# Fitting an antibody to a bacteriocin immunity protein

How do you cover exposed aromatic rings when they sit among charged and polar groups? That is the problem posed by this site on a bacteriocin immunity protein from Weissella ceti. The rings offer oily surface to bury, but their neighbours are comfortable in water, and taking that water away has a cost.

The target sequence: MKTEDVLTLIQESALGLDTKQYPNLAQIFITFYAEKDKNIQGALARLNYALGQYQWDNQFKGPDFISKIRLSIKQVQNVRHGVGMSAAMLPIWFGH

The starting antibody Fv: VH: EVKLVESGGGLVAPGGSLKLSCAASGFTFSDSLMSWVRQTPEKRLEWVAYINQAGDEPYYPDTVKGRFTISRDNAKNTLYLQMSSLKSEDTAIYYCIRIEGTTTYWGQGTTLTVSS VL: DVLMTQTPLSLPVSLGDQASISCRSSQTVVSSNGIQRLEWYLQKPGQSPKLLIYRASNRASGVPDRFSGSGSGTDFTLKISRVEAEDLGVYYCFQSVTPKSTFGGGTKLEIK

A model of the two together, with the target as the first chain:
Amino acid sequence: MKTEDVLTLIQESALGLDTKQYPNLAQIFITFYAEKDKNIQGALARLNYALGQYQWDNQFKGPDFISKIRLSIKQVQNVRHGVGMSAAMLPIWFGH
Amino acid sequence: EVKLVESGGGLVAPGGSLKLSCAASGFTFSDSLMSWVRQTPEKRLEWVAYINQAGDEPYYPDTVKGRFTISRDNAKNTLYLQMSSLKSEDTAIYYCIRIEGTTTYWGQGTTLTVSS
Amino acid sequence: DVLMTQTPLSLPVSLGDQASISCRSSQTVVSSNGIQRLEWYLQKPGQSPKLLIYRASNRASGVPDRFSGSGSGTDFTLKISRVEAEDLGVYYCFQSVTPKSTFGGGTKLEIK
């Protein structure tokens, strides 16, 4: 999966989000879009971390797209780092 | 009534392997986050693993990472802990935990002893 | 990892006394959604641990109101206003702000 495919998934998910029902997710996306043009790989890593923490805080309940975005980021960033380590052993994704 | 019954504990030599099971009933198993917590002979409590509802996001502390594998079979309402490369420090009572909202439910525990 | 330090290690009391147990974390236990991910557990002799307090100050179902939790950020206290025999056992604090969750070392509440 390429970085542009991940960005398309993020955009479709954010546009479909009911921000009144999910204000904390909306803020996570707002933060991503504010950062992405400076350093896209850093912004993706922070998005992955924020979404993972959101899932933990909500006991993995919420929109299904969260897991899809996180998997897609891990695939792009695991290829870039050459590491197949499971991020599930750490609460903070090393996307960095 | 929520019920969690651990089994599979026993005596194992250092370097050995053992698989624990936890039979769950009284709730929709696939909707709950599940965990293992152990209690050492010194009465310390240590988190051992978490696994999400789908079974595809396990979490471990560094003390067991690479040696223990948490898994679940949602069709059988069963949680597992596969343990390998066992050390004397792994001697403990192992509790199966259901996490739901602000509440946790603990089983009665099953005992692992790792001894020469 | 978040280190959880409980004091005292042992707390001898007479029945009817007030008891106070401290828990200090090495990092904040406030989650990204503003929730204090701090719990207290009681393990009575021969039993599994049972949840007493969640989110630092909320009593779990069935817990008597003589138990109260307080504190914020990194410093937390469990108080028992009048100790009863059924309150004896080991108390643990616990943080779960991330999946790397940790327990305090425990405080044994026992009769003088």
């Amino acid at each position: 999966m390429k970085t542009e495919d991940v960005l398309t998934l993020i955009q479709e998910s954010a546009l479909g989000l009911d921000t009144k029902q999910y204000p904390n997710l909306a803020q996570i996306f707002i933060t991503f879009y504010a950062e992405k043009d400076k350093n896209i790989q850093g912004a993706l890593a922070r998005l992955n971390y924020a979404l993972g923490q959101y899932q933990w805080d909500n006991q993995f309940k919420g929109p299904d797209f969260i897991s899809k975005i996180r998997l897609s980021i891990k695939q792009v960033q695991n290829v870039r780092h050459g590491v197949g380590m499971s991020a599930a052993m750490l609460p903070i994704w090393f996307g960095h | 009534e929520v019920k969690l019954v651990e089994s599979g504990g026993g005596l194992v030599a250092p370097g050995g392997s053992l698989k624990l099971s936890c039979a769950a009933s009284g709730f929709t198993f696939s909707d709950s986050l599940m965990s293992w917590v152990r209690q050492t002979p010194e009465k310390r409590l240590e988190w051992v693993a978490y696994i999400n509802q789908a079974g595809d996001e396990p979490y471990y502390p560094d003390t067991v990472k690479g040696r223990f594998t948490i898994s679940r079979d949602n069709a059988k309402n069963t949680l597992y802990l596969q343990m390998s490369s066992l050390k004397s420090e792994d001697t403990a009572i192992y509790y199966c935990i259901r996490i739901e909202g602000t509440t946790t439910y603990w089983g009665q525990g099953t005992t692992l002893t790792v001894s020469s | 990892d978040v280190l959880m330090t409980q004091t005292p290690l042992s707390l001898p009391v007479s029945l009817g006394d007030q008891a106070s147990i401290s828990c200090r974390s090495s990092q904040t236990v406030v989650s990204s959604n503003g929730i204090q991910r701090l719990e207290w557990y009681l393990q009575k002799p021969g039993q599994s641990p049972k949840l007493l307090i969640y989110r630092a100050s909320n009593r779990a179902s069935g817990v008597p109101d003589r138990f109260s939790g307080s504190g914020s950020g990194t410093d937390f206290t469990l108080k028992i206003s009048r100790v009863e025999a059924e309150d004896l056992g080991v108390y643990y604090c616990f943080q779960s702000v991330t999946p790397k969750s940790t327990f305090g070392g425990g405080t044994k509440l026992e009769i003088k």

Antibody residues are marked HC or LC for heavy or light chain, and numbering runs sequentially along each chain. On the target, Trp56, Asp57 and Arg70 lie in helices, while Gln59 and Phe60 sit in a loop. Each design makes one replacement in the baseline, the best design so far. All structures and outcomes here are computed predictions, not measurements.

## HC Asp31 to Asn

The HC Asn31 variant is predicted to bind the target about as well as the baseline. In CDR-H1, the aspartate only grazes target Lys61, and the neutral asparagine finds no steady partner. The charge seems to matter little, and the starting design stays.

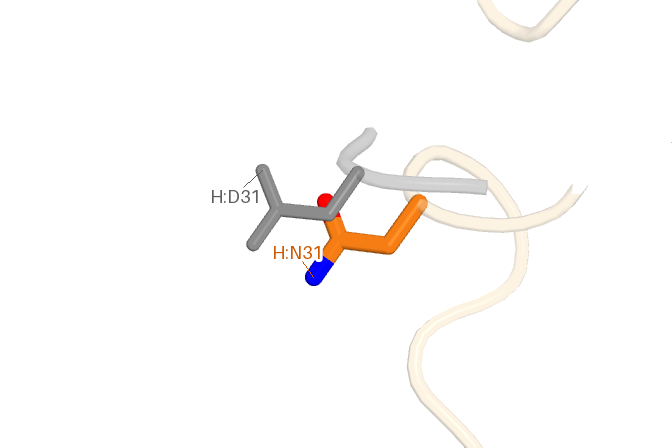
HC Asp31 to Asn, with the old side chain gray and the new one orange; target residues, blue in these close-ups, are too distant to appear. Throughout, dashed lines are the polar contacts of just the one model drawn; the text goes by what most predictions agree on, which may be fewer bonds.

## LC Arg37 to Leu

With leucine at LC 37, predicted binding is far weaker. The CDR-L1 arginine only brushes target Trp56 and Asp57, yet the variant cannot be placed confidently on the target. Such light contacts hardly explain the loss, though a positive charge near Asp57 may help. Arginine stays.

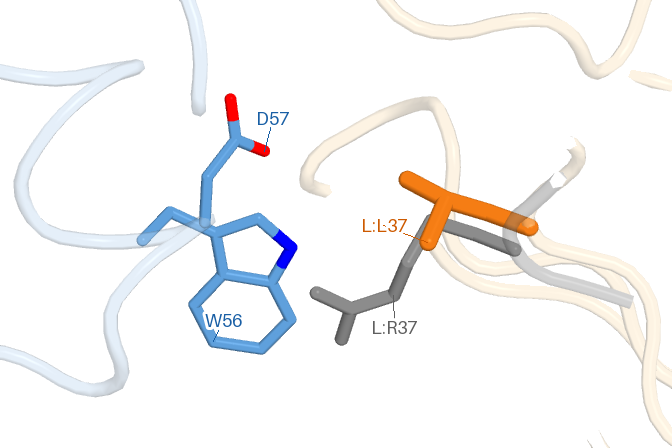
LC Arg37 to Leu beside target Trp56 and Asp57, with the variant laid onto the earlier pose.

## HC Pro58 to Thr

Checked in silico, HC Pro58 to Thr looks like an upgrade. Neither residue makes steady contact with the target, so the contacts offer no explanation. Removing proline's ring may free the CDR-H2 backbone to settle differently. This design becomes the baseline.

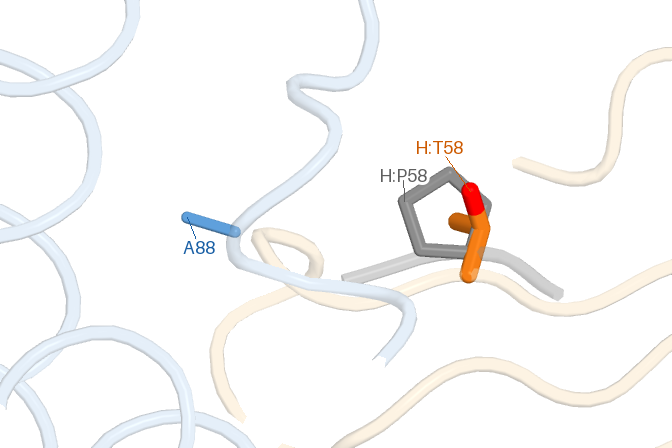
HC Pro58 to Thr, shown with target Ala88.

## LC Lys100 to His

If LC Lys100 becomes histidine, the baseline is expected to be matched. Neither side chain holds a contact from this CDR-L3 position. Elsewhere, HC Leu33 picks up packing against target Trp56, without evident benefit. The replacement is not kept.

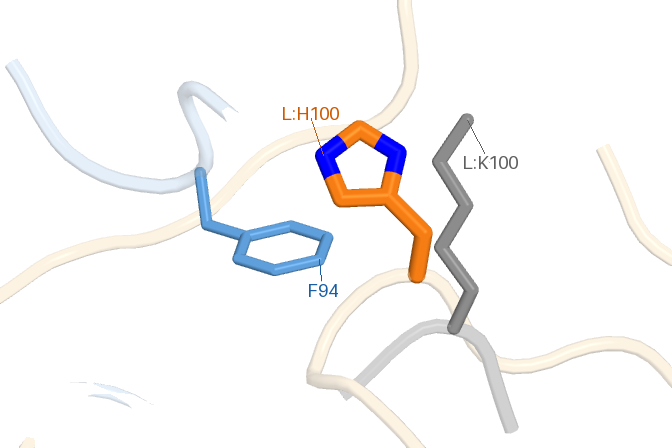
LC Lys100 to His, shown with target Phe94.

## HC Glu57 to Phe

HC Glu57 to Phe is predicted to make the antibody a stronger binder. The CDR-H2 glutamate rests against target Phe60 and forms salt bridges with Arg70 and Lys74. Phenylalanine gives up those bridges and, as the pose shifts, lies against target Phe60, Ser67, Arg70 and Leu71.

Exposed salt bridges often earn little because water competes for both charges. A ring that covers leucine and the flank of an arginine plausibly earns more. HC Phe57 joins the baseline.

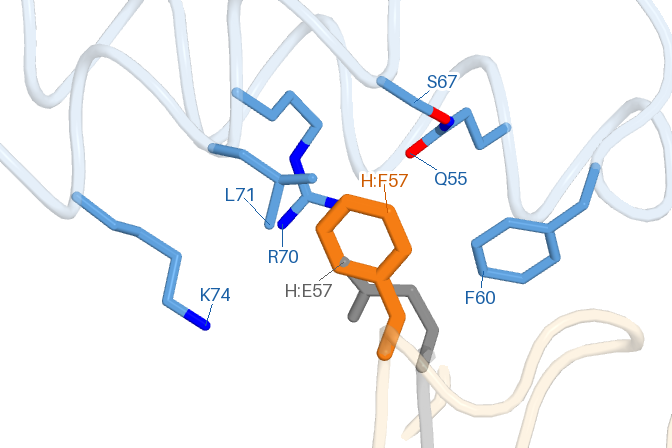
HC Glu57 to Phe among target Gln55, Phe60, Ser67, Arg70, Leu71 and Lys74.

## LC Lys100 to His, alongside HC Phe57

On this new background, the LC His100 variant is modelled as binding about as well as the baseline. The pose moves and HC Leu33 meets target Gln59, but LC 100 still has no lasting contact with either side chain. Lysine stays.

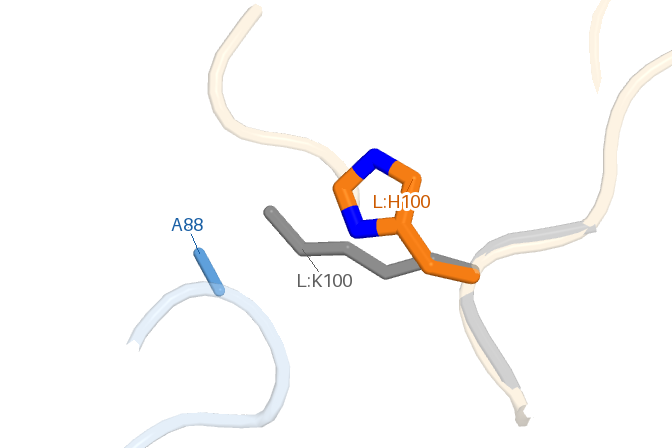
LC Lys100 to His near target Ala88, with the old binder laid onto the new pose.

## LC Ser101 to Val

With valine at LC 101, computed binding is much weaker. The CDR-L3 serine just skims target Trp56. Valine presses against that ring, the pose shifts, and the backbone of LC Thr98 gains a hydrogen bond to it. More contact need not mean a better fit: the branched side chain may crowd the loop, or the hydroxyl may be missed. Valine is dropped.

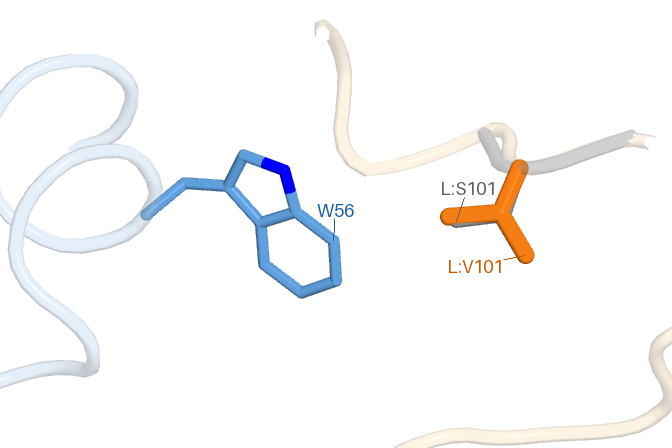
LC Ser101 to Val beside target Trp56, with the old binder laid onto the new pose.

## LC Ser101 to Ala

In silico, LC Ser101 to Ala looks like a downgrade. Alanine loses serine's light touch on target Trp56, and in the shifted pose HC Leu33 meets target Gln59. Since alanine is smaller than serine, crowding cannot explain both results here. Both replacements remove the hydroxyl, which perhaps supports the loop's shape, and valine's bulk may add a further penalty. Serine stays.

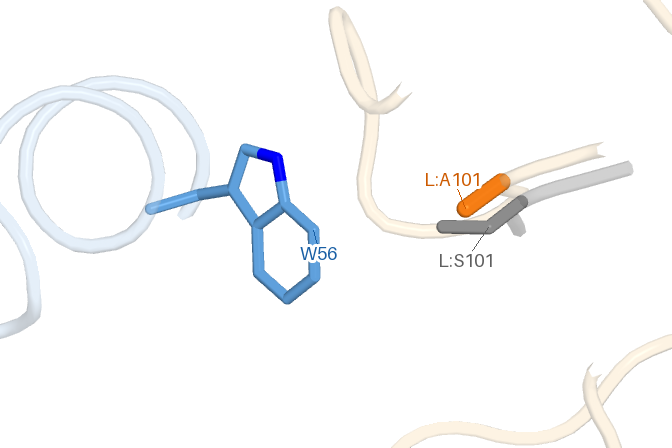
LC Ser101 to Ala beside target Trp56.

## HC Tyr50 to Phe

If HC Tyr50 becomes phenylalanine, the baseline is predicted to be outperformed. The CDR-H2 tyrosine lies against target Trp56, whereas phenylalanine reaches both Trp56 and Phe60. The pose adjusts, bringing HC Leu33 against target Gln59. Shedding the hydroxyl probably lets the ring nestle between its aromatic partners without burying a polar group. This replacement is carried forward.

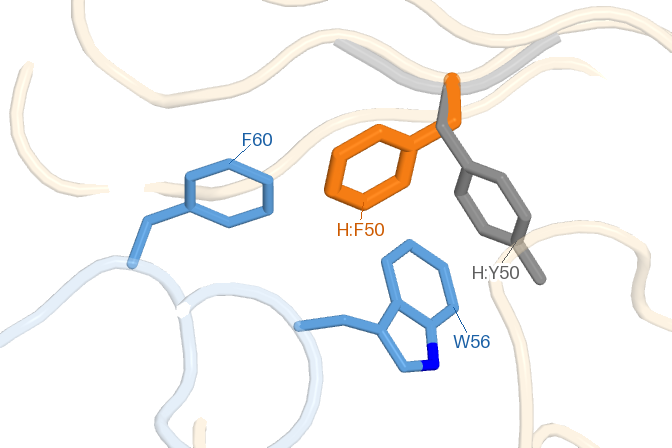
HC Tyr50 to Phe with target Trp56 and Phe60.

## LC Pro99 to Leu

LC Pro99 to Leu is expected to make the antibody a far poorer binder. Proline sets its compact ring against target Trp56 from CDR-L3, while the leucine variant yields no reliable placement on the target. Both are nonpolar, so the likelier trouble is leucine's size or a change in loop shape. Proline stays.

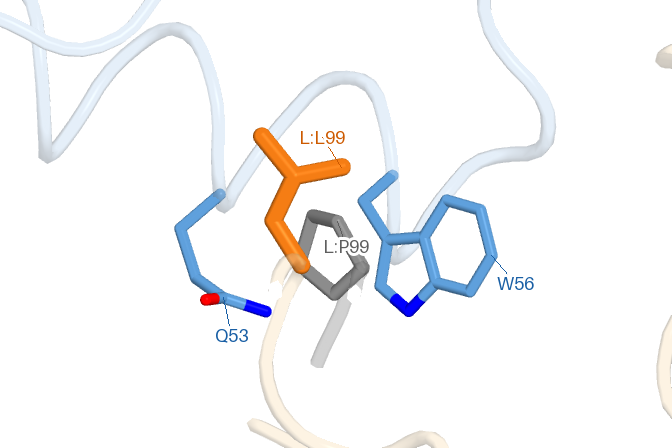
LC Pro99 to Leu near target Gln53 and Trp56.

## LC Ser32 to Gln

The LC Gln32 variant is predicted to be about as good a binder as the baseline. The CDR-L1 serine hydrogen bonds to target Asp57, which the longer glutamine only grazes. That bond appears dispensable, perhaps because water can take its place. The baseline is unchanged.

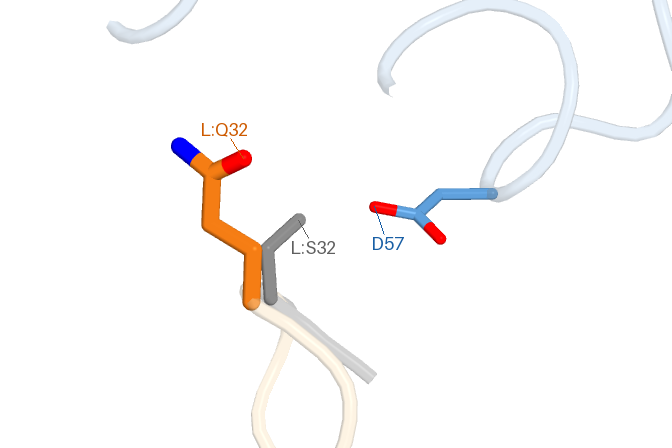
LC Ser32 to Gln beside target Asp57.

## HC Phe57 to Glu

With glutamate back at HC 57, predicted binding is weaker. The pose shifts, the contact with target Phe60 persists, and the salt bridges to Arg70 and Lys74 return, but the ring's packing against Ser67, Arg70 and Leu71 is gone. The preference for the ring thus holds with HC Phe50 present, and phenylalanine stays.

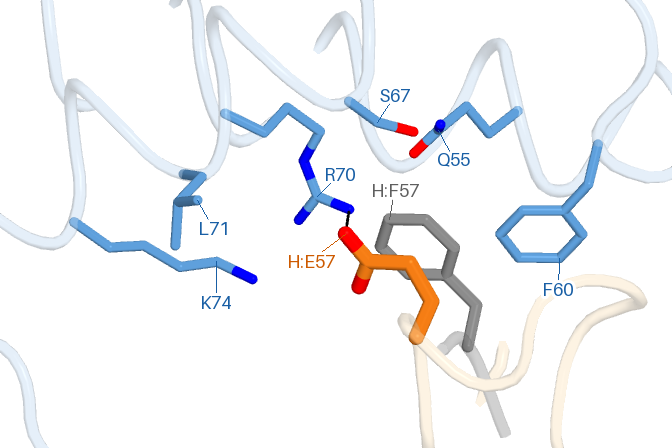
HC Phe57 to Glu among target Gln55, Phe60, Ser67, Arg70, Leu71 and Lys74.

## LC Thr98 to Ser

Checked in silico, LC Thr98 to Ser looks like a wash. Both CDR-L3 residues only brush target Gln53 and Trp56, so threonine's methyl group seems to add little. A new contact between HC Asp56 and target Leu71 brings no clear gain, and threonine is retained.

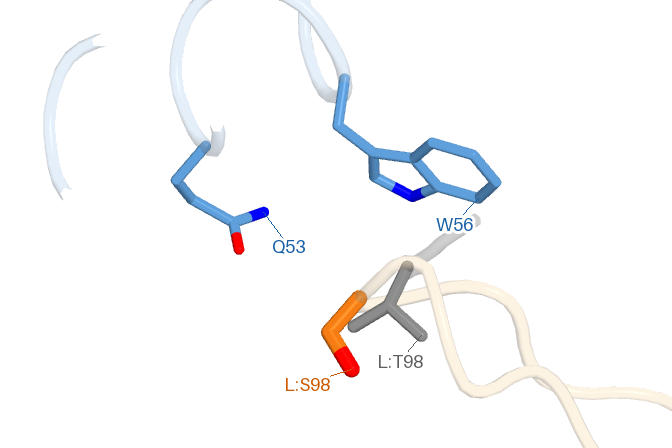
LC Thr98 to Ser near target Gln53 and Trp56.

## LC Pro99 to Glu

If LC Pro99 becomes glutamate, the baseline is predicted to be by far the better binder. Glutamate keeps proline's packing against target Trp56, adds a hydrogen bond to it and forms a salt bridge with target Arg70. In the shifted pose, LC Ser31 bonds to target Asp57 and the LC Ser32 backbone to target Gln53.

However, HC Tyr59 leaves target Phe60 for Lys74, and the LC Ser96 backbone loses its hydrogen bond to target Trp56. The new polar contacts apparently cannot pay for disturbing the fit around the rings. Glutamate is rejected.

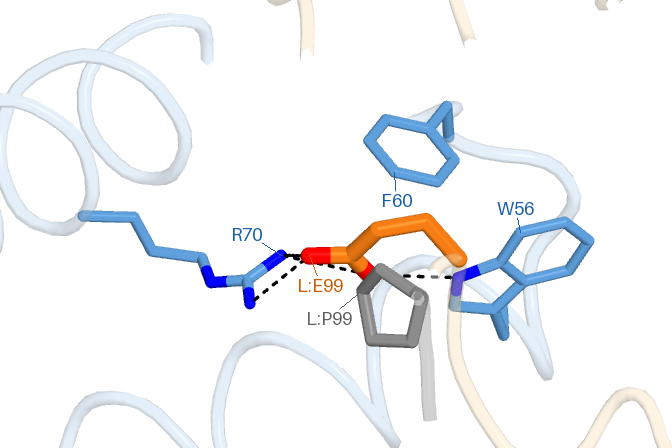
LC Pro99 to Glu with target Trp56, Phe60 and Arg70, the old binder laid onto the new pose.

## HC Tyr59 to Ser

HC Tyr59 to Ser is computed to weaken binding greatly. The CDR-H2 tyrosine lies against target Phe60, while serine makes no steady contact. The pose shifts and HC Phe57 loses target Ser67 and Leu71, although LC Asn33 gains a hydrogen bond to target Asn24. Tyrosine seems both to cover Phe60 and to keep its neighbour in position, and it stays.

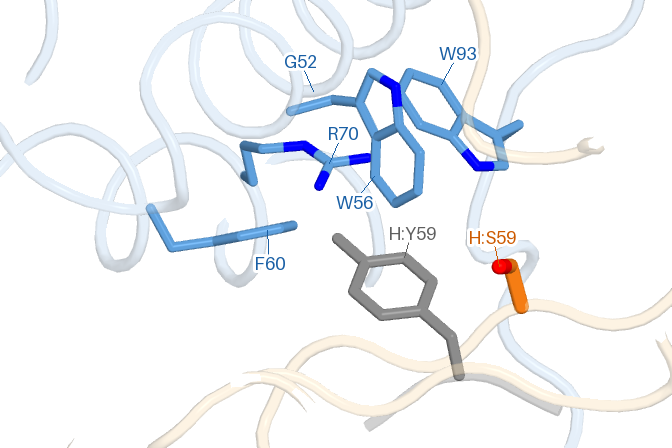
HC Tyr59 to Ser with target Gly52, Trp56, Phe60, Arg70 and Trp93.

## HC Leu33 to Tyr

The HC Tyr33 variant is predicted to be a much worse binder than the baseline. From CDR-H1, leucine fits against target Gln59 and Phe60, but tyrosine keeps only Gln59. Its long, rigid ring probably cannot occupy the same space, so the baseline keeps leucine.

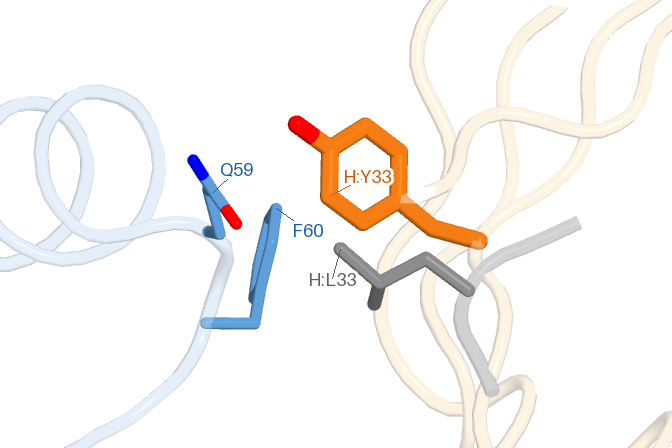
HC Leu33 to Tyr beside target Gln59 and Phe60.

## LC Pro99 to Ser

With serine at LC 99, modelled binding is about the same as for the baseline. Serine still sits against target Trp56, and the LC Thr98 backbone gains a hydrogen bond to that residue. Proline's ring is therefore not essential to the prediction. Given the leucine and glutamate results, compactness looks like the requirement. Proline is retained.

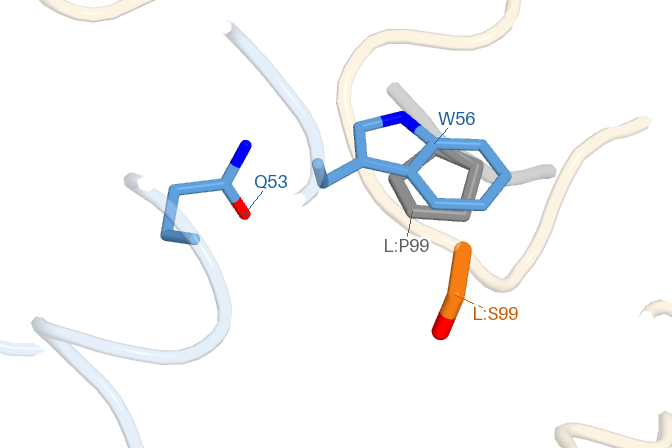
LC Pro99 to Ser near target Gln53 and Trp56.

## The resulting design

The best design overall carries HC Pro58 to Thr, Glu57 to Phe and Tyr50 to Phe, all in CDR-H2. It is predicted to bind far better than the start, with a confidently modelled interface.

Its sequence: VH: EVKLVESGGGLVAPGGSLKLSCAASGFTFSDSLMSWVRQTPEKRLEWVAFINQAGDFTYYPDTVKGRFTISRDNAKNTLYLQMSSLKSEDTAIYYCIRIEGTTTYWGQGTTLTVSS VL: DVLMTQTPLSLPVSLGDQASISCRSSQTVVSSNGIQRLEWYLQKPGQSPKLLIYRASNRASGVPDRFSGSGSGTDFTLKISRVEAEDLGVYYCFQSVTPKSTFGGGTKLEIK

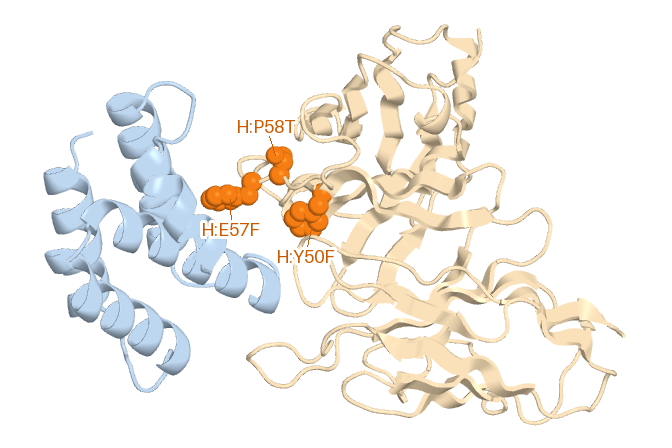
The final complex, with the target pale blue, the binder pale orange and side chains that differ from the start as orange spheres.

## What this target wants

The predictions favor close, largely nonpolar cover for target Trp56 and Phe60. Phenylalanine at HC 50 spans both, while leucine at HC 33, tyrosine at HC 59 and HC Asn52 surround Phe60. At HC 57, phenylalanine reaching toward target Leu71 is preferred to a salt-bridging glutamate. Threonine is favored over proline at HC 58, for reasons the contacts leave open.

Hydrogen bonds complete the modelled interface: HC Gln53 to the backbone of target Gln59, and the backbones of LC Ser96 and Val97 to target Trp56 and Gln53. The light chain does best with compact proline or serine at LC 99, serine at LC 101 and arginine at LC 37. HC 31 and LC 32, 98 and 100 tolerate the replacements tried.

The predictions argue against adding bulk at HC 33 or LC 99, stripping the ring from HC 59 or the hydroxyl from LC 101, and pursuing salt bridges at the expense of the fit around the target's aromatic pair.